Nanobody changes against a methyltransferase domain

A phenylalanine on one of the target's helices lies amid leucines, valines and glycine-rich loops, with charged side chains nearby. The target is a methyltransferase type 12 domain-containing protein from Alphaproteobacteria, and the binder is a nanobody. Every structure and binding effect here is a computed prediction, with nothing measured in a laboratory.

Target sequence: MRHYEACLDRHGDSHRGVDWPNPQDAETRYAVMLDLLAGGPDDASLLDVGCGAGHLLEHIRRHDRRIAYTGLDISPAFVELCRRKFPEQRFLCLDLLADDGLDTTFDYVVMNGVFTERVGLADAEMWDFFTRLVERAFDRCRLGIAFNVMSKHVDWERADLFHVSYDRMAEFVGRRLSRHYRFRADYGLYEFTTYVFRAPNTA

Starting nanobody: QVQLQESGGGLVQAGGSLRLSCAASGNISGFFITGWYRQAPGKEREFVAGIILSGTVYADSVKGRFTISRDNAKNTVYLQMNSLKPEDTAVYYCAAGVKGLILDYWGQGTQVTVSS

Co-folded model of the target and the binder:
Amino acid sequence: MRHYEACLDRHGDSHRGVDWPNPQDAETRYAVMLDLLAGGPDDASLLDVGCGAGHLLEHIRRHDRRIAYTGLDISPAFVELCRRKFPEQRFLCLDLLADDGLDTTFDYVVMNGVFTERVGLADAEMWDFFTRLVERAFDRCRLGIAFNVMSKHVDWERADLFHVSYDRMAEFVGRRLSRHYRFRADYGLYEFTTYVFRAPNTA
Amino acid sequence: QVQLQESGGGLVQAGGSLRLSCAASGNISGFFITGWYRQAPGKEREFVAGIILSGTVYADSVKGRFTISRDNAKNTVYLQMNSLKPEDTAVYYCAAGVKGLILDYWGQGTQVTVSS
């Protein structure tokens, strides 16, 4: 029993995004998100939606990645923190869903850990929020987006987490965004990452 | 650090109305999610209504009767509850989070009792 509970707790950690409980899992998620840029232009622009304390940017710098990073968060506290930590980087304090929100575009947009918890929403309400935010992010990309959700291909689902099947994701992405998508579920976590490209991605 | 304080609960007859307030302390000018949850005796805590970014979300059991709103200048979230039913009797909690759909902050709760 305690073994299973510890395993379940590890699967929730990525949505908490702030120097918290499992740094190796967090690093894995950052690397998987940045796989979106494989085969793309040098110095591609990247929007980090829900950037929090800037941990994805720290990962980018530690690995000497050439990415034109912009962070976006609705929290003025996080944006102010990021601006102090990274005074020469661009951070936006915006609500991506607002009508007067972001009106510029980026080569790529990532949403890491944004859709992990359901917070008690019924499936239809969580799905509506999820699809609206993903569609808005896709509207702001020139090349592609990436995001992760909990997988339905697990030993058990947690009622407090947002689990999505591959068929449901493929139907949504293919009908509303692009037929040029990729799923990745091979990195040892109970989630999967979806990459959606505006054009065929043969890299 | 953020603290949330609910107010506005009380006793009301079925068909009546109440307005709950959730005032935030500290520097909280950007919640990813702010929501209301409730817990009736012997039941699990359940979602009632929320503001997620710029969108509102309601549980099926309260749609059309409850309205959530936010006053950013006052750092306060409101729940207007109309056409109250005895089934709405519960302790109502305000909750909020700044990093995605993670509820890091919870209020102490306010009792709503709807008599038949």

Numbering is sequential along each chain, not by an antibody scheme. The phenylalanine is the target's F129, initially contacted by the binder's F32, I52 and L101. Each mutant is made from, and compared with, the current lead, which at first is the starting nanobody.

Q: Does I33V, in CDR1, sacrifice binding strength?

A: Yes, a great deal of predicted strength is sacrificed. The binder's I33 rests against the target's V119. Valine is one carbon shorter and may not reach as well, but the mutant has no reliable modelled position on the target, so this is only an inference. I33 stays.

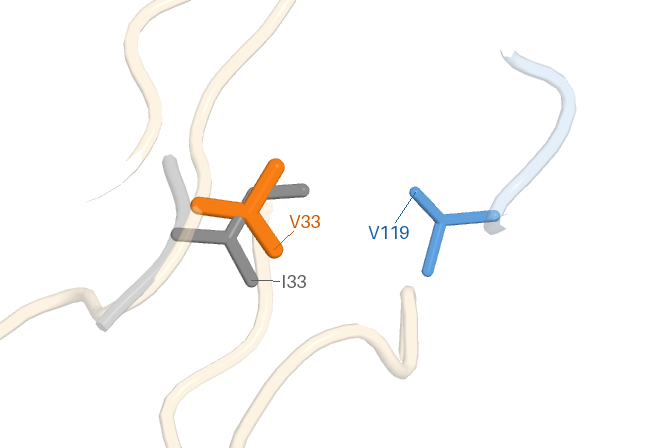
I33V beside the target's V119, with the old side chain gray, the new one orange and target residues blue. Here and below, any dashes link polar atoms that lie close in one sampled model; the description keeps to bonds found in a majority of the models.

Q: Does L53R, in CDR2, weaken the interaction between the binder and the target?

A: Yes, the predicted interaction is far weaker. The binder's L53 nestles among the target's I74, D95, L97 and L133. Arginine could in principle pair with the aspartate, but no convincing complex emerges. A long, charged side chain probably fits this mostly greasy spot poorly, and L53 is kept.

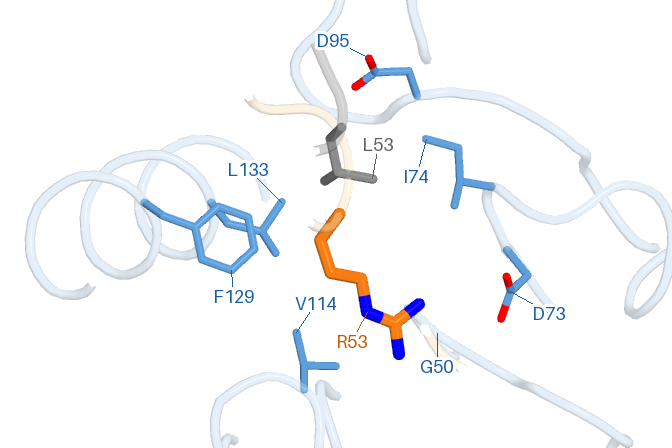
L53R with target residues including I74, D95, F129 and L133.

Q: Before G100E goes on the order sheet, tell me: does it hurt binding?

A: Yes, predicted binding suffers badly. The binder's G100, in CDR3, has no lasting contact with the target, and the glutamate mutant cannot be placed with confidence. Burying a negative charge near the target's V114 and F129 could be the cost. The change is dropped.

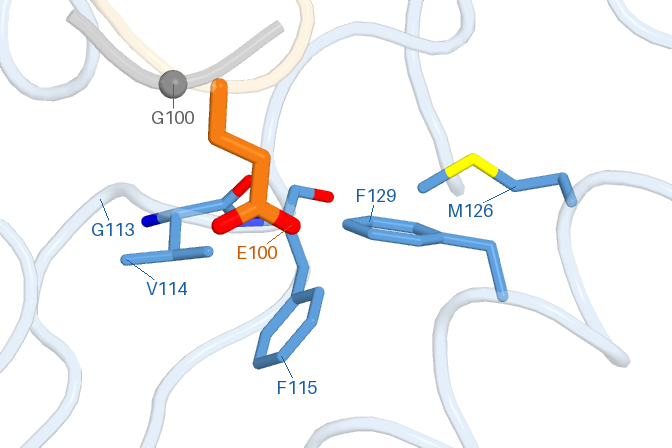
G100E laid onto the earlier design's pose, near the target's G113, V114, F115, M126 and F129.

Q: Is the effect of L53M on affinity positive, negative, or null?

A: Strongly negative, by prediction. Methionine is uncharged and hydrophobic, yet it too leaves the binding arrangement uncertain. Charge alone therefore cannot explain both results at position 53. Leucine's compact, branched shape seems to suit the space by the target's I74 and L97 better than either longer chain, and it stays.

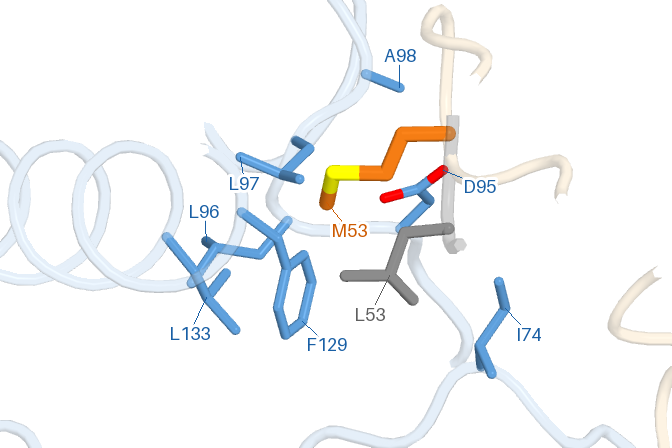
L53M laid onto the earlier design's pose, among target residues including I74, D95, L97 and L133.

Q: Does F31Y, in CDR1, sacrifice binding strength?

A: Yes, predicted strength falls sharply. The binder's F31 only brushes the target's I74, and tyrosine adds just a hydroxyl, yet the mutant finds no dependable docking position. The contacts do not explain so large a loss. F31 remains.

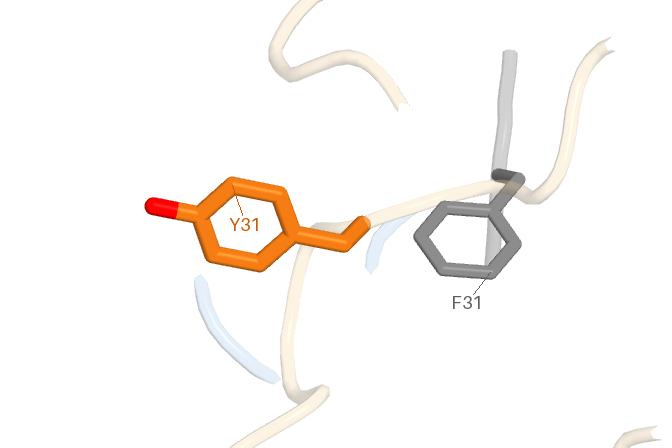
F31Y laid onto the earlier design's pose, with no target residue close enough to be drawn.

Q: Does G100F weaken the interaction with the target?

A: No, the predicted interaction tightens greatly. Where glycine made no lasting contact, the binder's new ring lies against the target's G50, G113 and V114. Glycines leave their backbone exposed, offering a surface that a flat ring can plausibly cover.

The binder also shifts: its I33 and Y37 stop pressing against the target's V119, and its I52 leaves the target's L121. The gain evidently outweighs these losses, and the G100F mutant becomes the current lead.

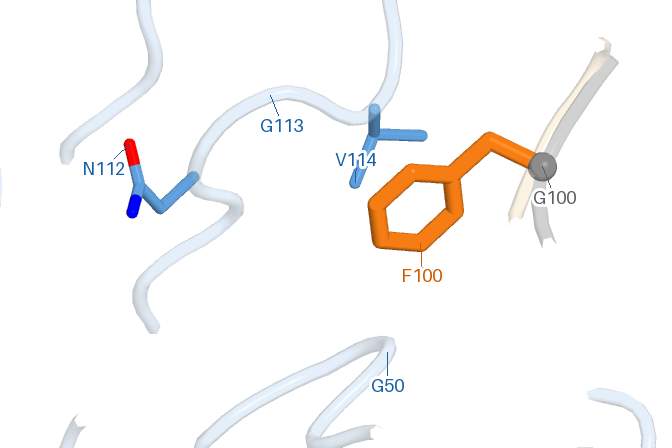
G100F with the target's G50, N112, G113 and V114.

Q: Before S29W is ordered, does it hurt binding?

A: Yes, modelled binding suffers severely. The binder's S29, in CDR1, just grazes the target's I74, and with tryptophan there is no trustworthy placement. The large ring might crowd the target or disturb the loop, but the contacts cannot settle this. Serine stays.

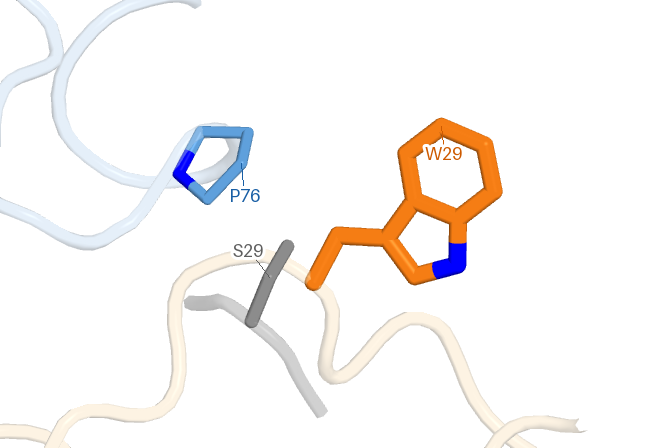
S29W laid onto the earlier design's pose, near the target's P76.

Q: Is the effect of G55L, in CDR2, on affinity positive, negative, or null?

A: Positive, in the prediction. The binder's G55 hardly reaches the target's R132, whereas leucine settles against both R132 and F129. An aromatic ring and the hydrocarbon stem of an arginine are good neighbours for leucine, which likely explains the gain.

Nearby, the binder's S54 gains a side-chain hydrogen bond to the target's D95 and loses one to the backbone of the target's L97, while the binder's L53 parts from the target's L133. The current lead is now G55L/G100F.

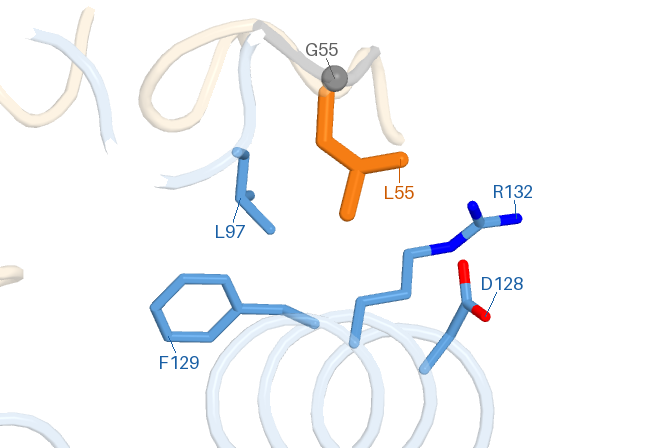
G55L with the target's L97, D128, F129 and R132.

Q: Does F32L, in CDR1, sacrifice binding strength?

A: Yes, much of the predicted strength is lost. In the current lead, the binder's F32 spans the target's I74 and F129. Leucine merely skims I74 and misses F129, which suggests that the ring's reach matters. The binder's I33 and K99 pick up contacts with the target's V119 and F78, respectively, without making up the loss. F32 is retained.

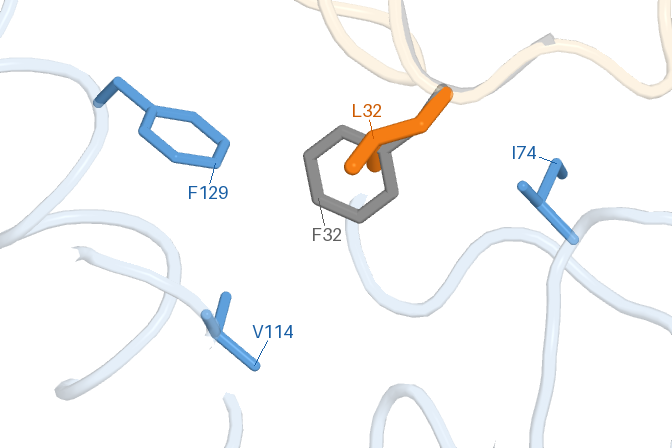
F32L with the target's I74, V114 and F129.

Q: Does L101V, in CDR3, weaken the interaction?

A: Yes, the computed interaction weakens greatly. The binder's L101 touches the target's E117, V119, M126 and F129. Valine keeps only E117, apparently too short to reach the hydrophobic partners. A new hydrogen bond from the binder's S54 to the backbone of the target's A98 does not rescue it, so L101 stays.

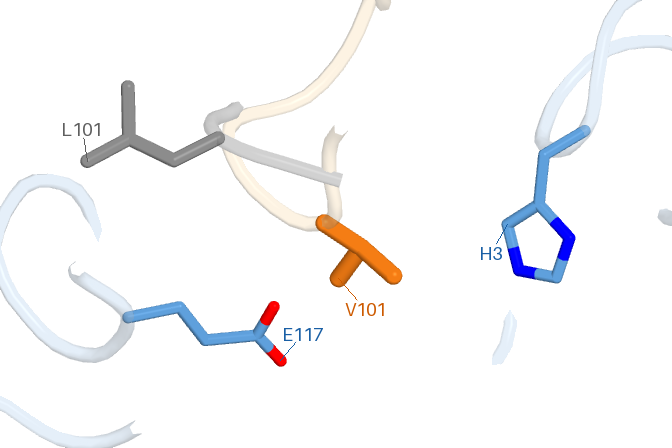
L101V with the target's H3 and E117, the old binder laid onto the new pose.

Q: Before F100I goes on the order sheet, does it hurt binding?

A: Yes, predicted binding suffers. Isoleucine keeps the contact with the target's V114 but loses its G50 and G113. The binder's I33, I52 and K99 regain contacts with the target's V119, L121 and F78, respectively, yet the net result is worse. A branched side chain seems less able than a flat ring to cover the glycine backbones. F100 stays.

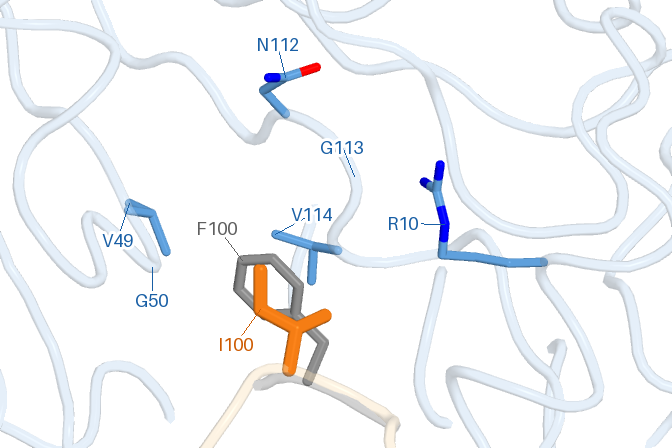
F100I with target residues including G50, N112, G113 and V114.

Q: Is the effect of D104Y, in CDR3, on affinity positive, negative, or null?

A: Essentially null, as predicted affinity hardly moves. The binder's D104 has only a glancing contact with the target's R16, and tyrosine finds no consistent partner. A large ring presumably adds little without a surface to lie on. The current lead is unchanged.

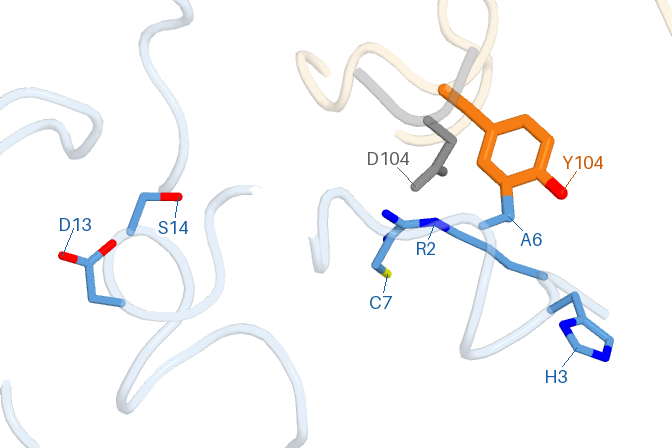
D104Y with target residues including R2, H3, A6 and D13.

Q: Does V57Y, in CDR2, sacrifice binding strength?

A: No, predicted strength improves. The binder's V57 touches the target's L121 and E125. Tyrosine keeps these, extends along the helix to D128 and F129, and hydrogen bonds to D128 and the backbone of F129. A ring tipped with a hydroxyl appears well matched to this partly greasy, partly acidic surface.

The binder's I33 also returns to the target's V119, and its L55 reaches the target's L97. The current lead becomes G55L/V57Y/G100F.

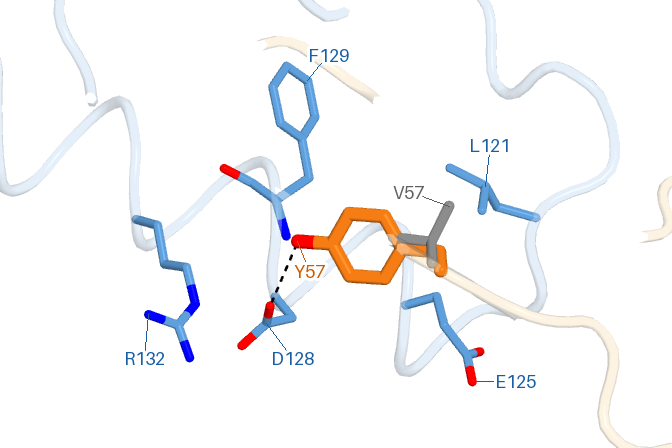
V57Y with the target's L121, E125, D128, F129 and R132.

Q: Does D104H weaken the interaction between the binder and the target?

A: No, the modelled interaction is essentially unaffected. In the current lead the binder's D104 has no persistent partner, and histidine only brushes the target's D19. The position seems to lie at the fringe of the interface. The change is not carried forward.

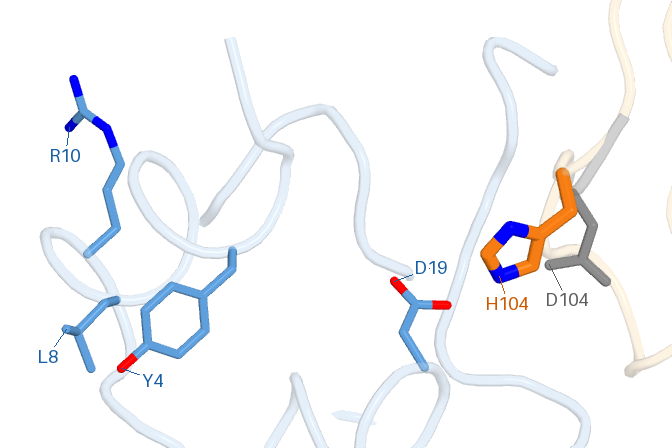
D104H with the target's Y4, L8, R10 and D19.

Q: Before F100H is ordered, tell me: does it hurt binding?

A: No, it is predicted to be about neutral. Histidine still lies against the target's V114, and it meets the backbones of G50 and G113 through hydrogen bonds where phenylalanine simply covered them. The binder's L53 and K99 also gain contacts with the target's L133 and F78, respectively.

Since histidine matches phenylalanine while isoleucine falls short, engaging the glycines with a flat ring seems to matter more than hydrophobicity alone. With no clear gain, F100 stays.

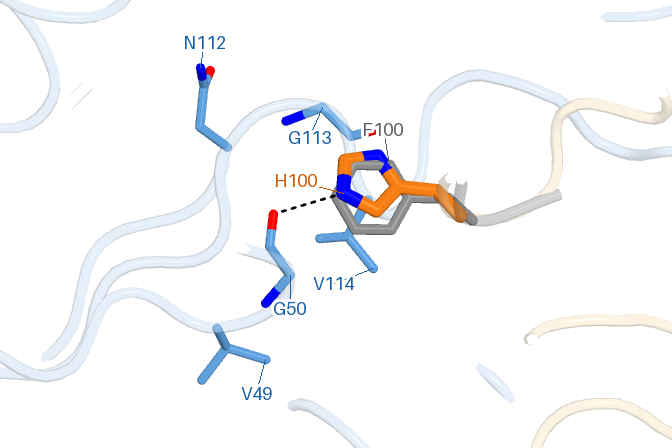
F100H with the target's V49, G50, N112, G113 and V114.

Q: Is the effect of D104E on affinity positive, negative, or null?

A: Null, or close to it, in the prediction. Glutamate carries the same charge a little farther out and, like aspartate, has no stable partner on the target. The binder's L53 gains a contact with the target's L133, to no clear benefit. D104 remains.

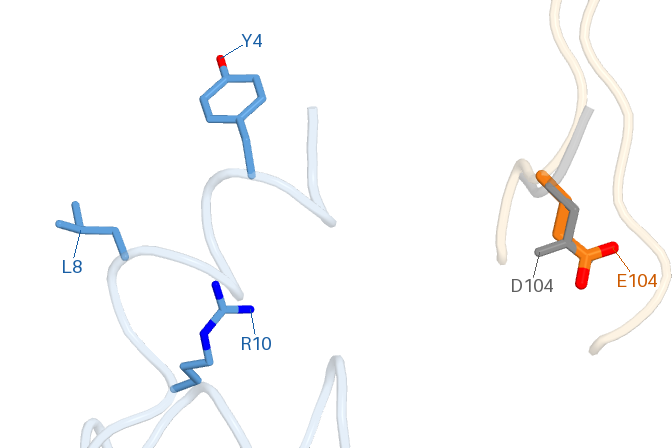
D104E with the target's Y4, L8 and R10.

Q: Does S54R, in CDR2, sacrifice binding strength?

A: No, predicted strength is preserved. The binder's S54 hydrogen bonds to the target's D95 through both backbone and side chain. Arginine gives up those bonds and lies along the target's L97 and A98, while the binder's D60 is no longer close to the like-charged E125 of the target. The gains and losses may simply cancel, and serine is kept.

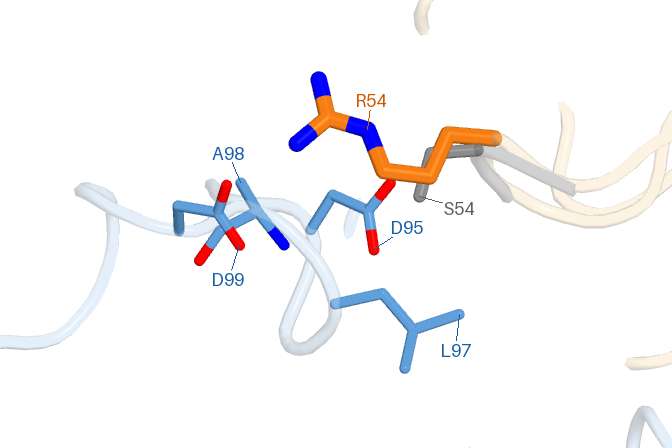
S54R with the target's D95, L97, A98 and D99.

The best design overall is G55L/V57Y/G100F. It is predicted to bind far better than the starting nanobody, and its interface is modelled with confidence.

Final nanobody: QVQLQESGGGLVQAGGSLRLSCAASGNISGFFITGWYRQAPGKEREFVAGIILSLTYYADSVKGRFTISRDNAKNTVYLQMNSLKPEDTAVYYCAAGVKFLILDYWGQGTQVTVSS

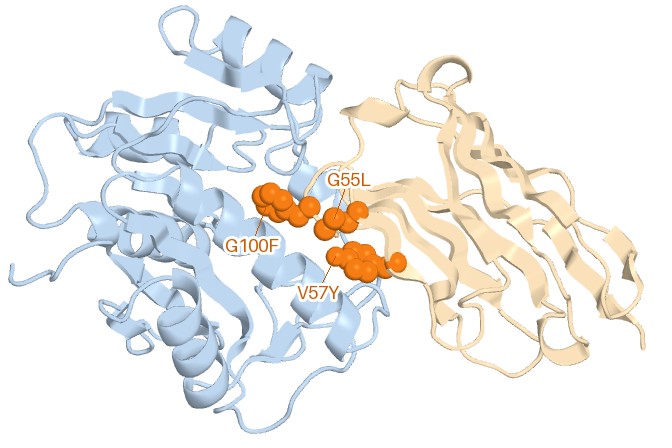
The whole final complex, with the target pale blue, the binder pale orange and the side chains that differ from the start as orange spheres.

For this target, the predictions favor surrounding F129 with hydrophobic side chains: the binder's F32, I52, L55, Y57 and L101. They favor a flat ring, phenylalanine or histidine, at binder position 100 against the target's G50, G113 and V114. Leucine suits position 53, by the target's I74 and L97, and position 55, by its R132. Tyrosine at 57 supplies both surface contact and hydrogen bonds along the target's helix.

The binder's I33, Y37 and L103 meet the target's V119, its F47 lies against the target's G120 and L121, and its K63 forms a salt bridge with the target's E125, though of these only I33 was varied. Binder position 104 tolerates every replacement tried without gain, and 54 accepts serine or arginine.

The predictions argue against shrinking the binder's I33, F32 or L101, putting arginine or methionine at 53, or using glutamate or isoleucine at 100. They also disfavor tryptophan at 29 and tyrosine at 31, so a position that makes little contact is not necessarily free to change.